# Mutating a minibinder against a Bacillales single-stranded DNA-binding protein

The target is a single-stranded DNA-binding protein from Bacillales.

Target sequence: MNQVALVGRITKDPILRRISEGRMQTSIILAVNRNFKNQNGEVDTDFVLCTMWGKTAENTAKHCGKGSLIGVGGRIQSRTYEREDKSRVYVTEVIGEDIRFISTKERKNTNLYGEPAVTEQQQEESNAKQHFNLPEREKEGLPIF

Starting binder sequence: SELAYYQEMYLEFYEAGRDFYRELRASGAQSEANVSRQERNHLRDVANFRDFVRAPERAVRAQ

Folding the sequences together gives this model.
């Protein structure tokens, strides 16, 4: 059995993307409050990356803006990719399969689509993007989203 | 291509937390101490994710 259930708030207007094979995709970062109070009597928040595909992606992007409260039913997916040094990276992701629109907010940006998939031309400046606003260091291992 | 995807998600992750804590602070719903602590923890997690996806030289040495 592989089942995830989350309730949280969308942190930015979802961007609907058409990827290379014509599949629709959107990724959101969901702000999920913990169900308990910390030492100070306050509730901490977790940020969870959720990826949706196809019609689910389209519906989420069309119906939700920043601040929307949604339920995400889905699964954990383990995938790998190869770093530039040929080592393998194992990434654990939430795949949203059943989305419940609990309390939606209008999008600030009416354009559902983000910029096109990055081309090599647009990506040659990726080092500059990496340079700014990036925090420091981490330990090697599987990321927790 | 996958590296570029995760670099884009890294920036989205950074911005999501930045905007969330700015708004939380403005709302007054939590103490400044708790907002600041969570914000610092978020930035650390973002940094860990950035370094993880980029395969920095130090991550290899962690063995």
């Amino acid at each position: 059995m592989n089942q995830v259930a989350l309730v949280g708030r969308i942190t930015k207007d979802p961007i609907l993307r058409r990827i290379s094979e014509g599949r629709m995709q959107t990724s959101i970062i969901l702000a999920v409050n913990r169900n308990f109070k910390n030492q100070n009597g306050e509730v901490d928040t977790d940020f969870v990356l959720c990826t949706m595909w196809g019609k689910t992606a389209e519906n989420t992007a069309k119906h939700c803006g920043k601040g929307s409260l949604i339920g995400v039913g889905g699964r954990i997916q383990s995938r790998t990719y190869e770093r530039e040094d040929k080592s393998r990276v194992y990434v654990t992701e939430v795949i949203g399969e059943d989305i419940r629109f609990i309390s939606t907010k209008e999008r600030k940006n009416t354009n559902l689509y983000g910029e096109p998939a990055v081309t090599e031309q647009q990506q040659e400046e990726s080092n500059a993007k990496q340079h700014f606003n990036l925090p420091e260091r981490e330990k090697e291992g599987l990321p927790i989203f | 291509s996958e590296l570029a995807y995760y670099q884009e998600m890294y920036l989205e992750f950074y911005e999501a937390g930045r905007d969330f804590y700015r708004e939380l602070r403005a709302s007054g719903a939590q103490s400044e101490a708790n907002v600041s602590r969570q914000e610092r923890n978020h930035l650390r997690d973002v940094a860990n994710f950035r370094d993880f996806v980029r395969a920095p030289e130090r991550a290899v040495r962690a063995q």

All structures and binding outcomes described here are computational predictions, not measurements.

## H42K

Computed binding goes down sharply with H42K. In the starting design, H42 sits in the binder's second helix and rests against the target's F47. The lysine variant has no reliable pose, so its contacts cannot be read. A flat histidine ring probably suits the face of a phenylalanine better than a flexible, charged chain does. The starting design remains the running best.

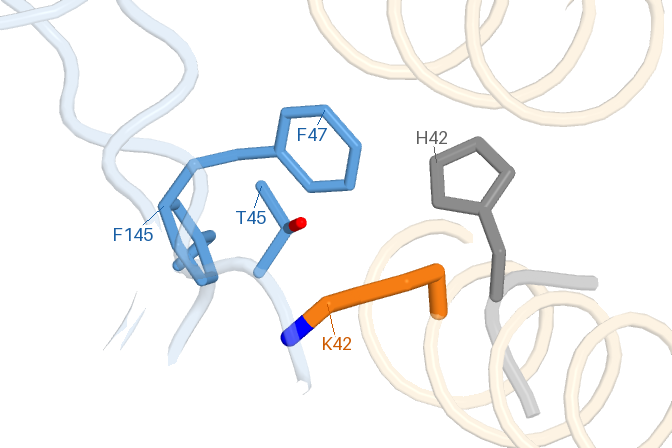
H42K, with the old side chain in gray, the new one in orange and target residues T45, F47 and F145 in blue. Only one of the repeated predictions is pictured each time, with dashes for its possible hydrogen bonds; only those that persist from model to model count as bonds in the text.

## Y21Q

Y21Q is disfavored by the calculation. Binder Y21, in the first helix, also leans on target F47, and with glutamine the binder's placement becomes uncertain. Glutamine can form hydrogen bonds as tyrosine can, but it lacks the broad aromatic surface that seems to matter here.

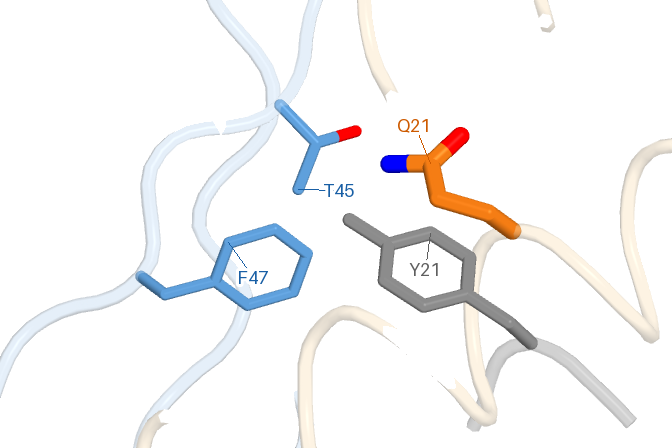
Y21Q, shown with target residues T45 and F47.

## D19I

Predicted binding is greatly reduced by D19I. This first-helix aspartate only grazes target K66, and the variant yields no dependable model of the complex. So light a contact does not explain so large a loss. Possibly the negative charge helps near the lysine even without a salt bridge, while isoleucine leaves a greasy group facing water.

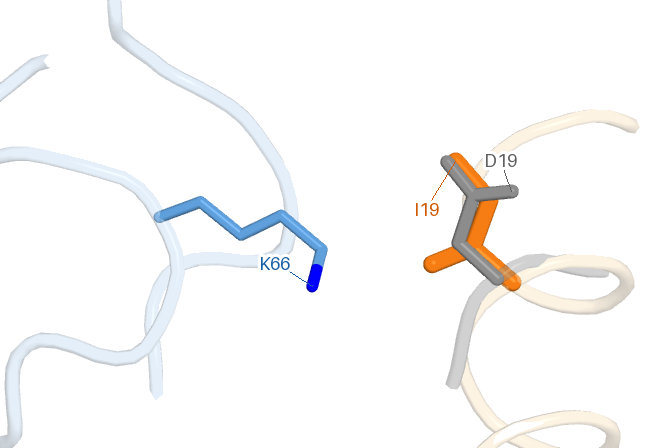
D19I, shown with target residue K66.

## N48S

The mutation N48S is predicted to be tolerated, with essentially no change. Neither side chain at this second-helix position keeps a lasting contact with the target. The binder shifts, so that its E12 gains a salt bridge to target R17 while its E2 stops packing against target Y81. These changes may offset each other, and the mutation is not kept.

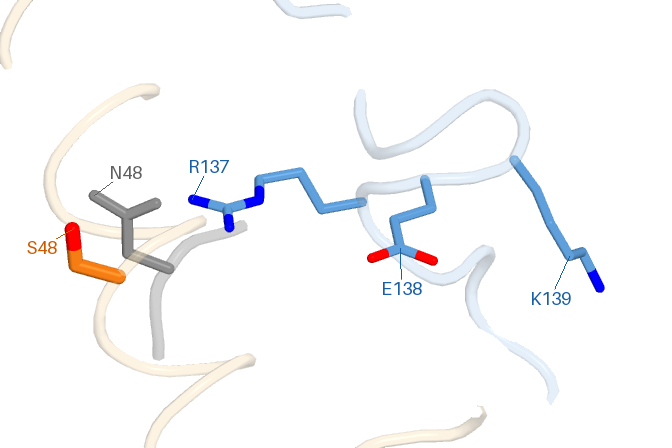
N48S, shown with target residues R137, E138 and K139.

## A16F

A16F is predicted to be highly damaging. The alanine's methyl group, on the first helix, fits against target T11 and I29, whereas the phenylalanine variant cannot be placed with confidence. The likely cause is crowding: where a helix lies close to its partner, a larger hydrophobic residue can push the surfaces apart.

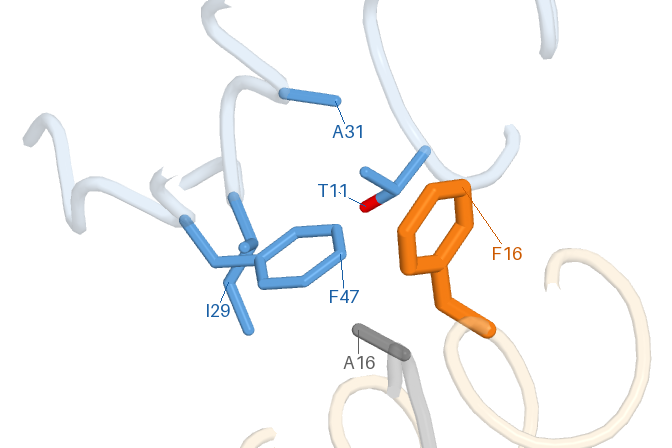
A16F, shown with target residues T11, I29, A31 and F47.

## Y6A

The calculation strongly disfavors Y6A. From the first helix, binder Y6 hydrogen-bonds to target R79 and E93 and lies against target Y81 and V91. Tyrosine suits such a mixed patch because it combines a polar hydroxyl with a nonpolar ring. Alanine has neither, which may be why no convincing pose emerges.

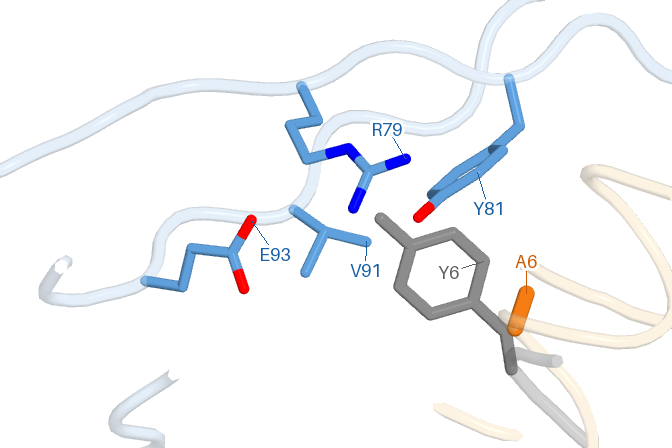
Y6A, shown with target residues R79, Y81, V91 and E93.

## R54E

With R54E, computed binding goes up. The arginine, in the second helix, has no persistent partner on the target. In the variant the pose shifts, and the glutamate just reaches target R83. Replacing a positive charge with a negative one near an arginine plausibly improves the electrostatics, although no salt bridge appears. This variant becomes the running best.

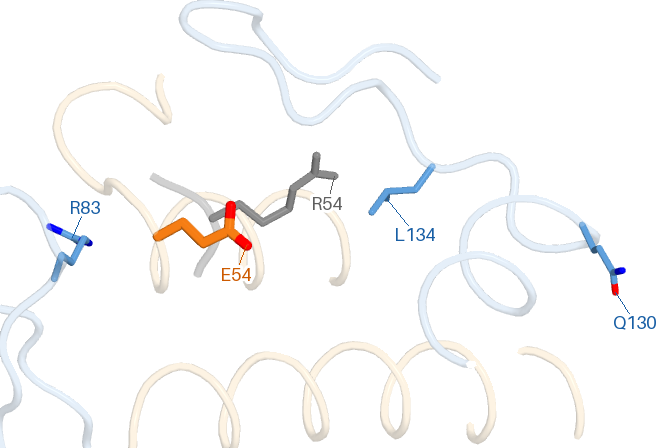
R54E, shown with target residues R83, Q130 and L134.

## V46M

Adding V46M reduces predicted binding. Neither valine nor methionine at this second-helix site touches the target consistently, yet the binder moves. Its E12 loses a salt bridge to target K12, and its H42 comes away from target F47. The longer side chain may act indirectly, perhaps by altering how the binder's helices fit together.

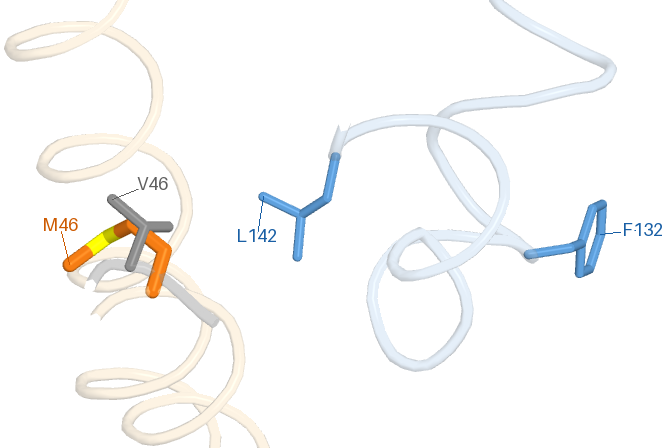
V46M, shown with target residues F132 and L142.

## E57Y

Computed binding drops steeply with E57Y. Binder E57, late in the second helix, makes no stable target contact, and the tyrosine variant has no trustworthy pose. The contacts leave this loss unexplained. The running best still carries only R54E.

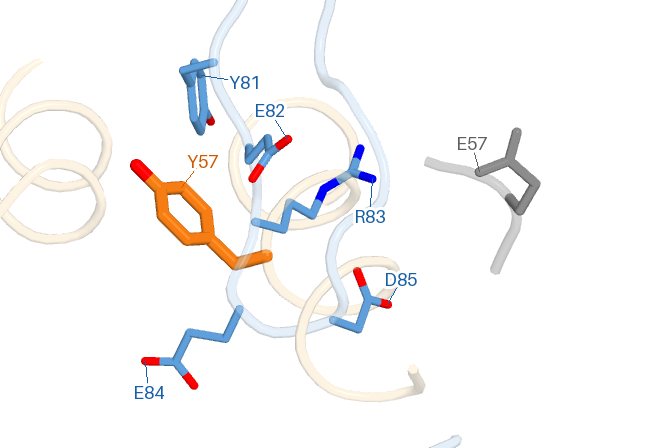
E57Y, with the variant laid onto the earlier design's pose and target residues Y81, E82, R83, E84 and D85 drawn.

## N34S

N34S is strongly disfavored by the calculation. In the running best, N34 sits early in the second helix, where it hydrogen-bonds to target N38 and packs against target E42. The serine variant finds no well-defined placement. Serine is polar too, but it may be too short to replace the amide.

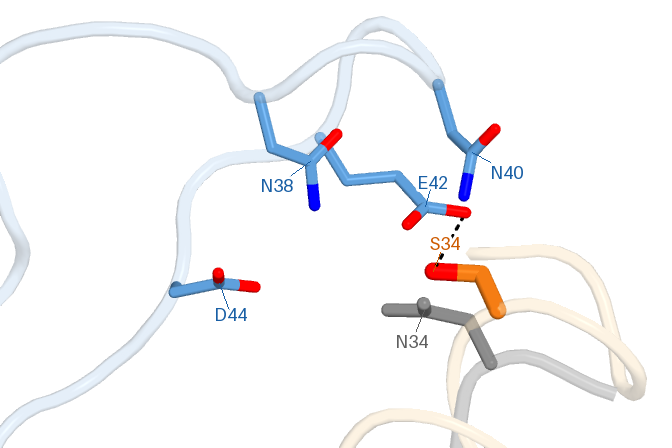
N34S, shown with target residues N38, N40, E42 and D44.

## Q30M

A large fall in predicted binding follows Q30M. Binder Q30, in the loop between the helices, lies against target E42 and hydrogen-bonds to the backbone of target V43. Methionine is similar in length but has no amide, and the pose becomes uncertain. This suggests that filling the space is not enough without the hydrogen bond.

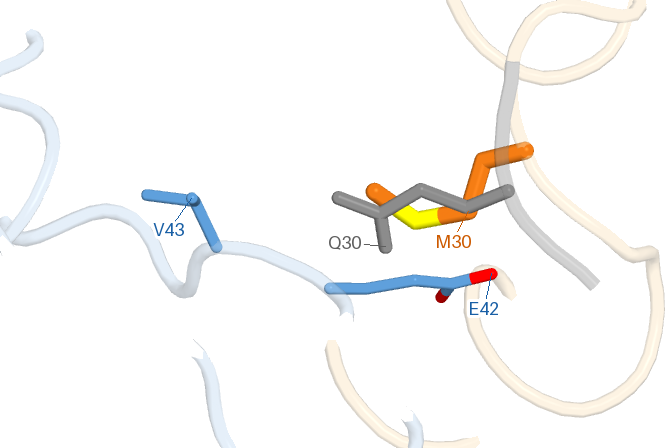
Q30M, shown with target residues E42 and V43.

## N34T

N34T is predicted to be severely damaging. The asparagine's contacts with target N38 and E42 again give way to an unreliable model. Threonine adds a methyl group to serine but extends its hydroxyl no farther. Together, the two substitutions suggest that this position needs the reach and geometry of the amide.

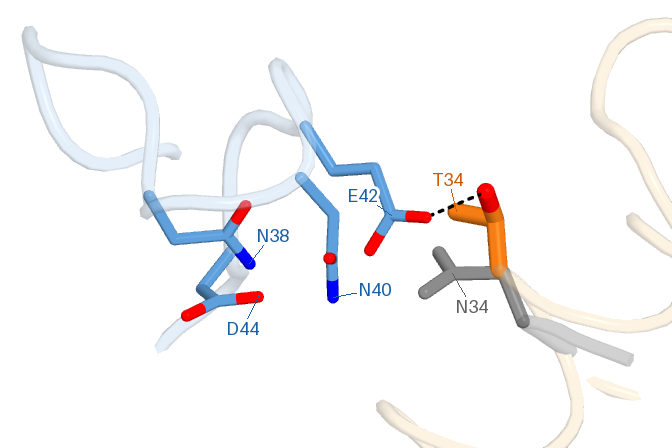
N34T, shown with target residues N38, N40, E42 and D44.

## A55G

Predicted binding is improved by A55G. Alanine and glycine both merely brush target R83 from this point late in the second helix, so the contacts do not account for the gain. Glycine usually destabilizes a helix, but here its flexibility might help the end of the chain settle. The running best is now R54E/A55G.

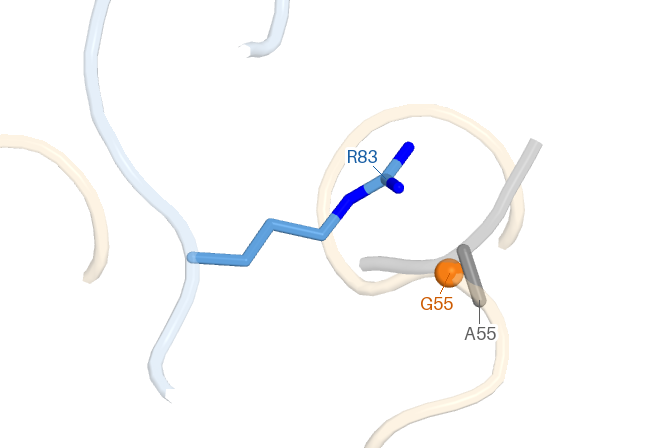
A55G, shown with target residue R83.

## A59L

A59L leaves predicted binding about unchanged. Near the end of the second helix, neither alanine nor leucine holds a regular contact with the target, so the added hydrophobic surface apparently goes unused. The mutation is not carried forward.

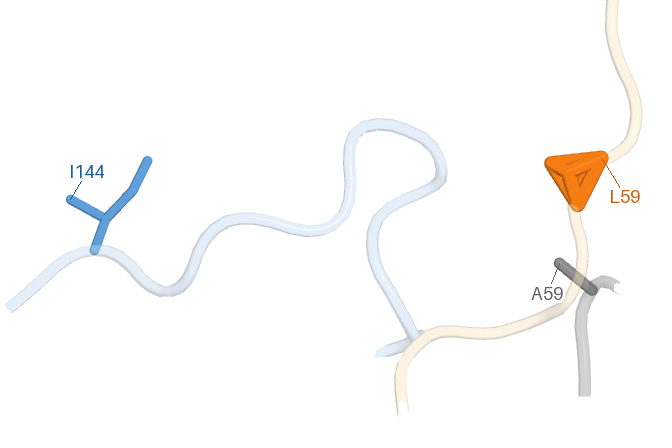
A59L, shown with target residue I144.

## P56M

Computed binding goes up substantially with P56M. The proline, in the second helix, only skims target R83, whereas methionine packs against target Y81 and the pose shifts. Binder Y5 gains packing against target S27, and binder Y10 and Y14 against target F145. In exchange, binder E2 and Y6 no longer rest on target Y81, and Y6 also leaves target V91.

Methionine's flexible, nonpolar chain is a good match for an aromatic ring. Removing proline also restores a backbone NH and may let the helix form more regularly. This variant cannot separate those effects. The running best becomes R54E/A55G/P56M.

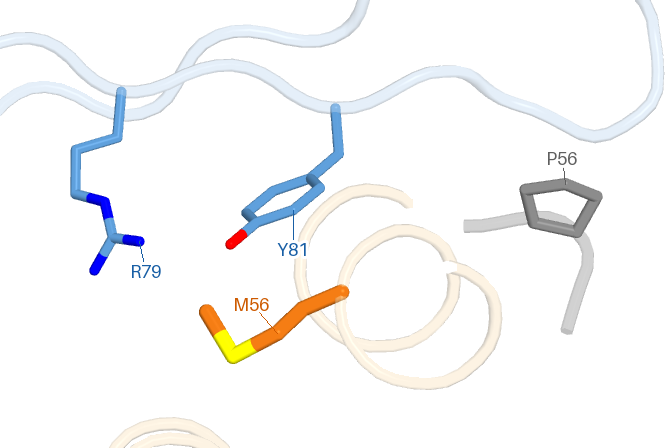
P56M, with the old binder laid onto the new pose and target residues R79 and Y81 drawn.

## Q7D

The calculation heavily disfavors Q7D. In the running best, Q7 of the first helix lies against target L142, while aspartate keeps no regular contact. As the pose changes, binder Y10 and Y14 lose target F145, and binder F13 loses target F47. Binder N34 gains a hydrogen bond to target D44 and binder V46 meets target L134, but these evidently do not compensate. A short, charged side chain is probably a poor neighbor for the target's hydrophobic tail, and the mutation is dropped.

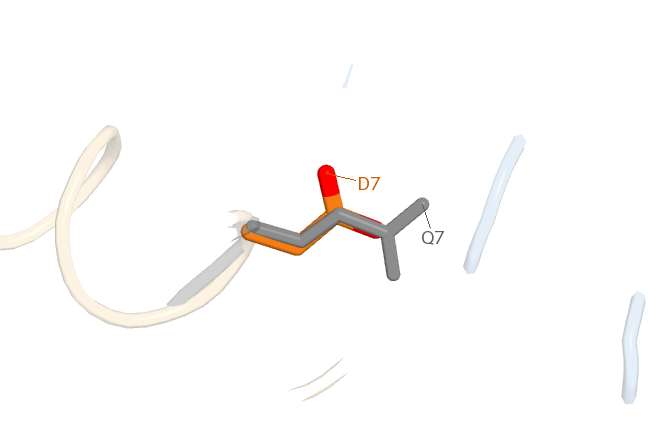
Q7D, with the old binder laid onto the new pose and no target residue near enough to be drawn.

## R54E/A55G/P56M

The best design overall carries R54E/A55G/P56M. Its predicted binding is greatly improved over the start, and its interface is modelled with confidence.

Final binder sequence: SELAYYQEMYLEFYEAGRDFYRELRASGAQSEANVSRQERNHLRDVANFRDFVEGMERAVRAQ

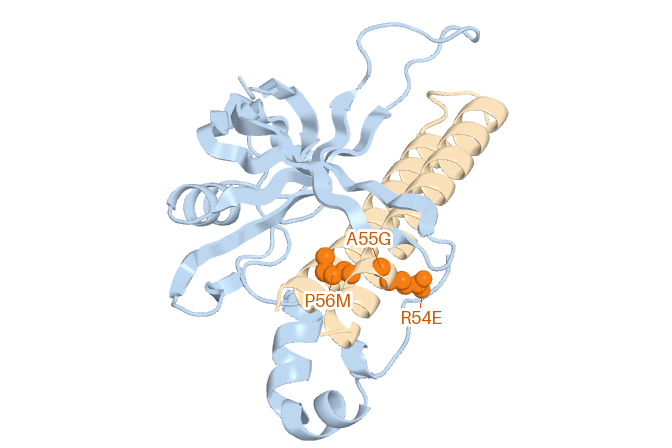
The whole final complex, with the target in pale blue, the binder in pale orange and the side chains that differ from the start as orange spheres.

## What this target wants from a binder

The predictions favor ring-shaped side chains around target F47, supplied by binder F13, F20, Y21 and H42. Exchanging either of the last two for a flexible polar chain is disfavored. Nearby, binder position 16 appears to need a small residue against target T11 and I29. At binder position 6, tyrosine is strongly preferred to alanine, and it keeps its hydrogen bond to target E93 in the final model.

Along the target loop from N38 to D44, the calculation favors the amides of binder Q30 and N34 over substitutes that match only their size or polarity. Charges are also paired in the final model: binder E2, E8, E15 and E23 meet target R79, R17, K12 and K66, respectively, although no variant tests these pairs directly. Acidic residues are preferred to the alternatives tried at binder positions 19, 54 and 57, despite little or no direct contact.

The predicted gains all come from late in the binder's second helix, with glutamate at 54, glycine at 55 and, most of all, methionine at 56 against target Y81. In the final pose, the target's hydrophobic tail from L142 to F145 lies against binder residues including Q7, Y10 and Y14.

The predictions argue against bulk at binder position 16, a short acidic residue at 7, methionine at 46, and stripping away the rings or amides tested at the interface. They also show that a residue with no lasting target contact can still matter, so each mutation is best judged across the whole interface.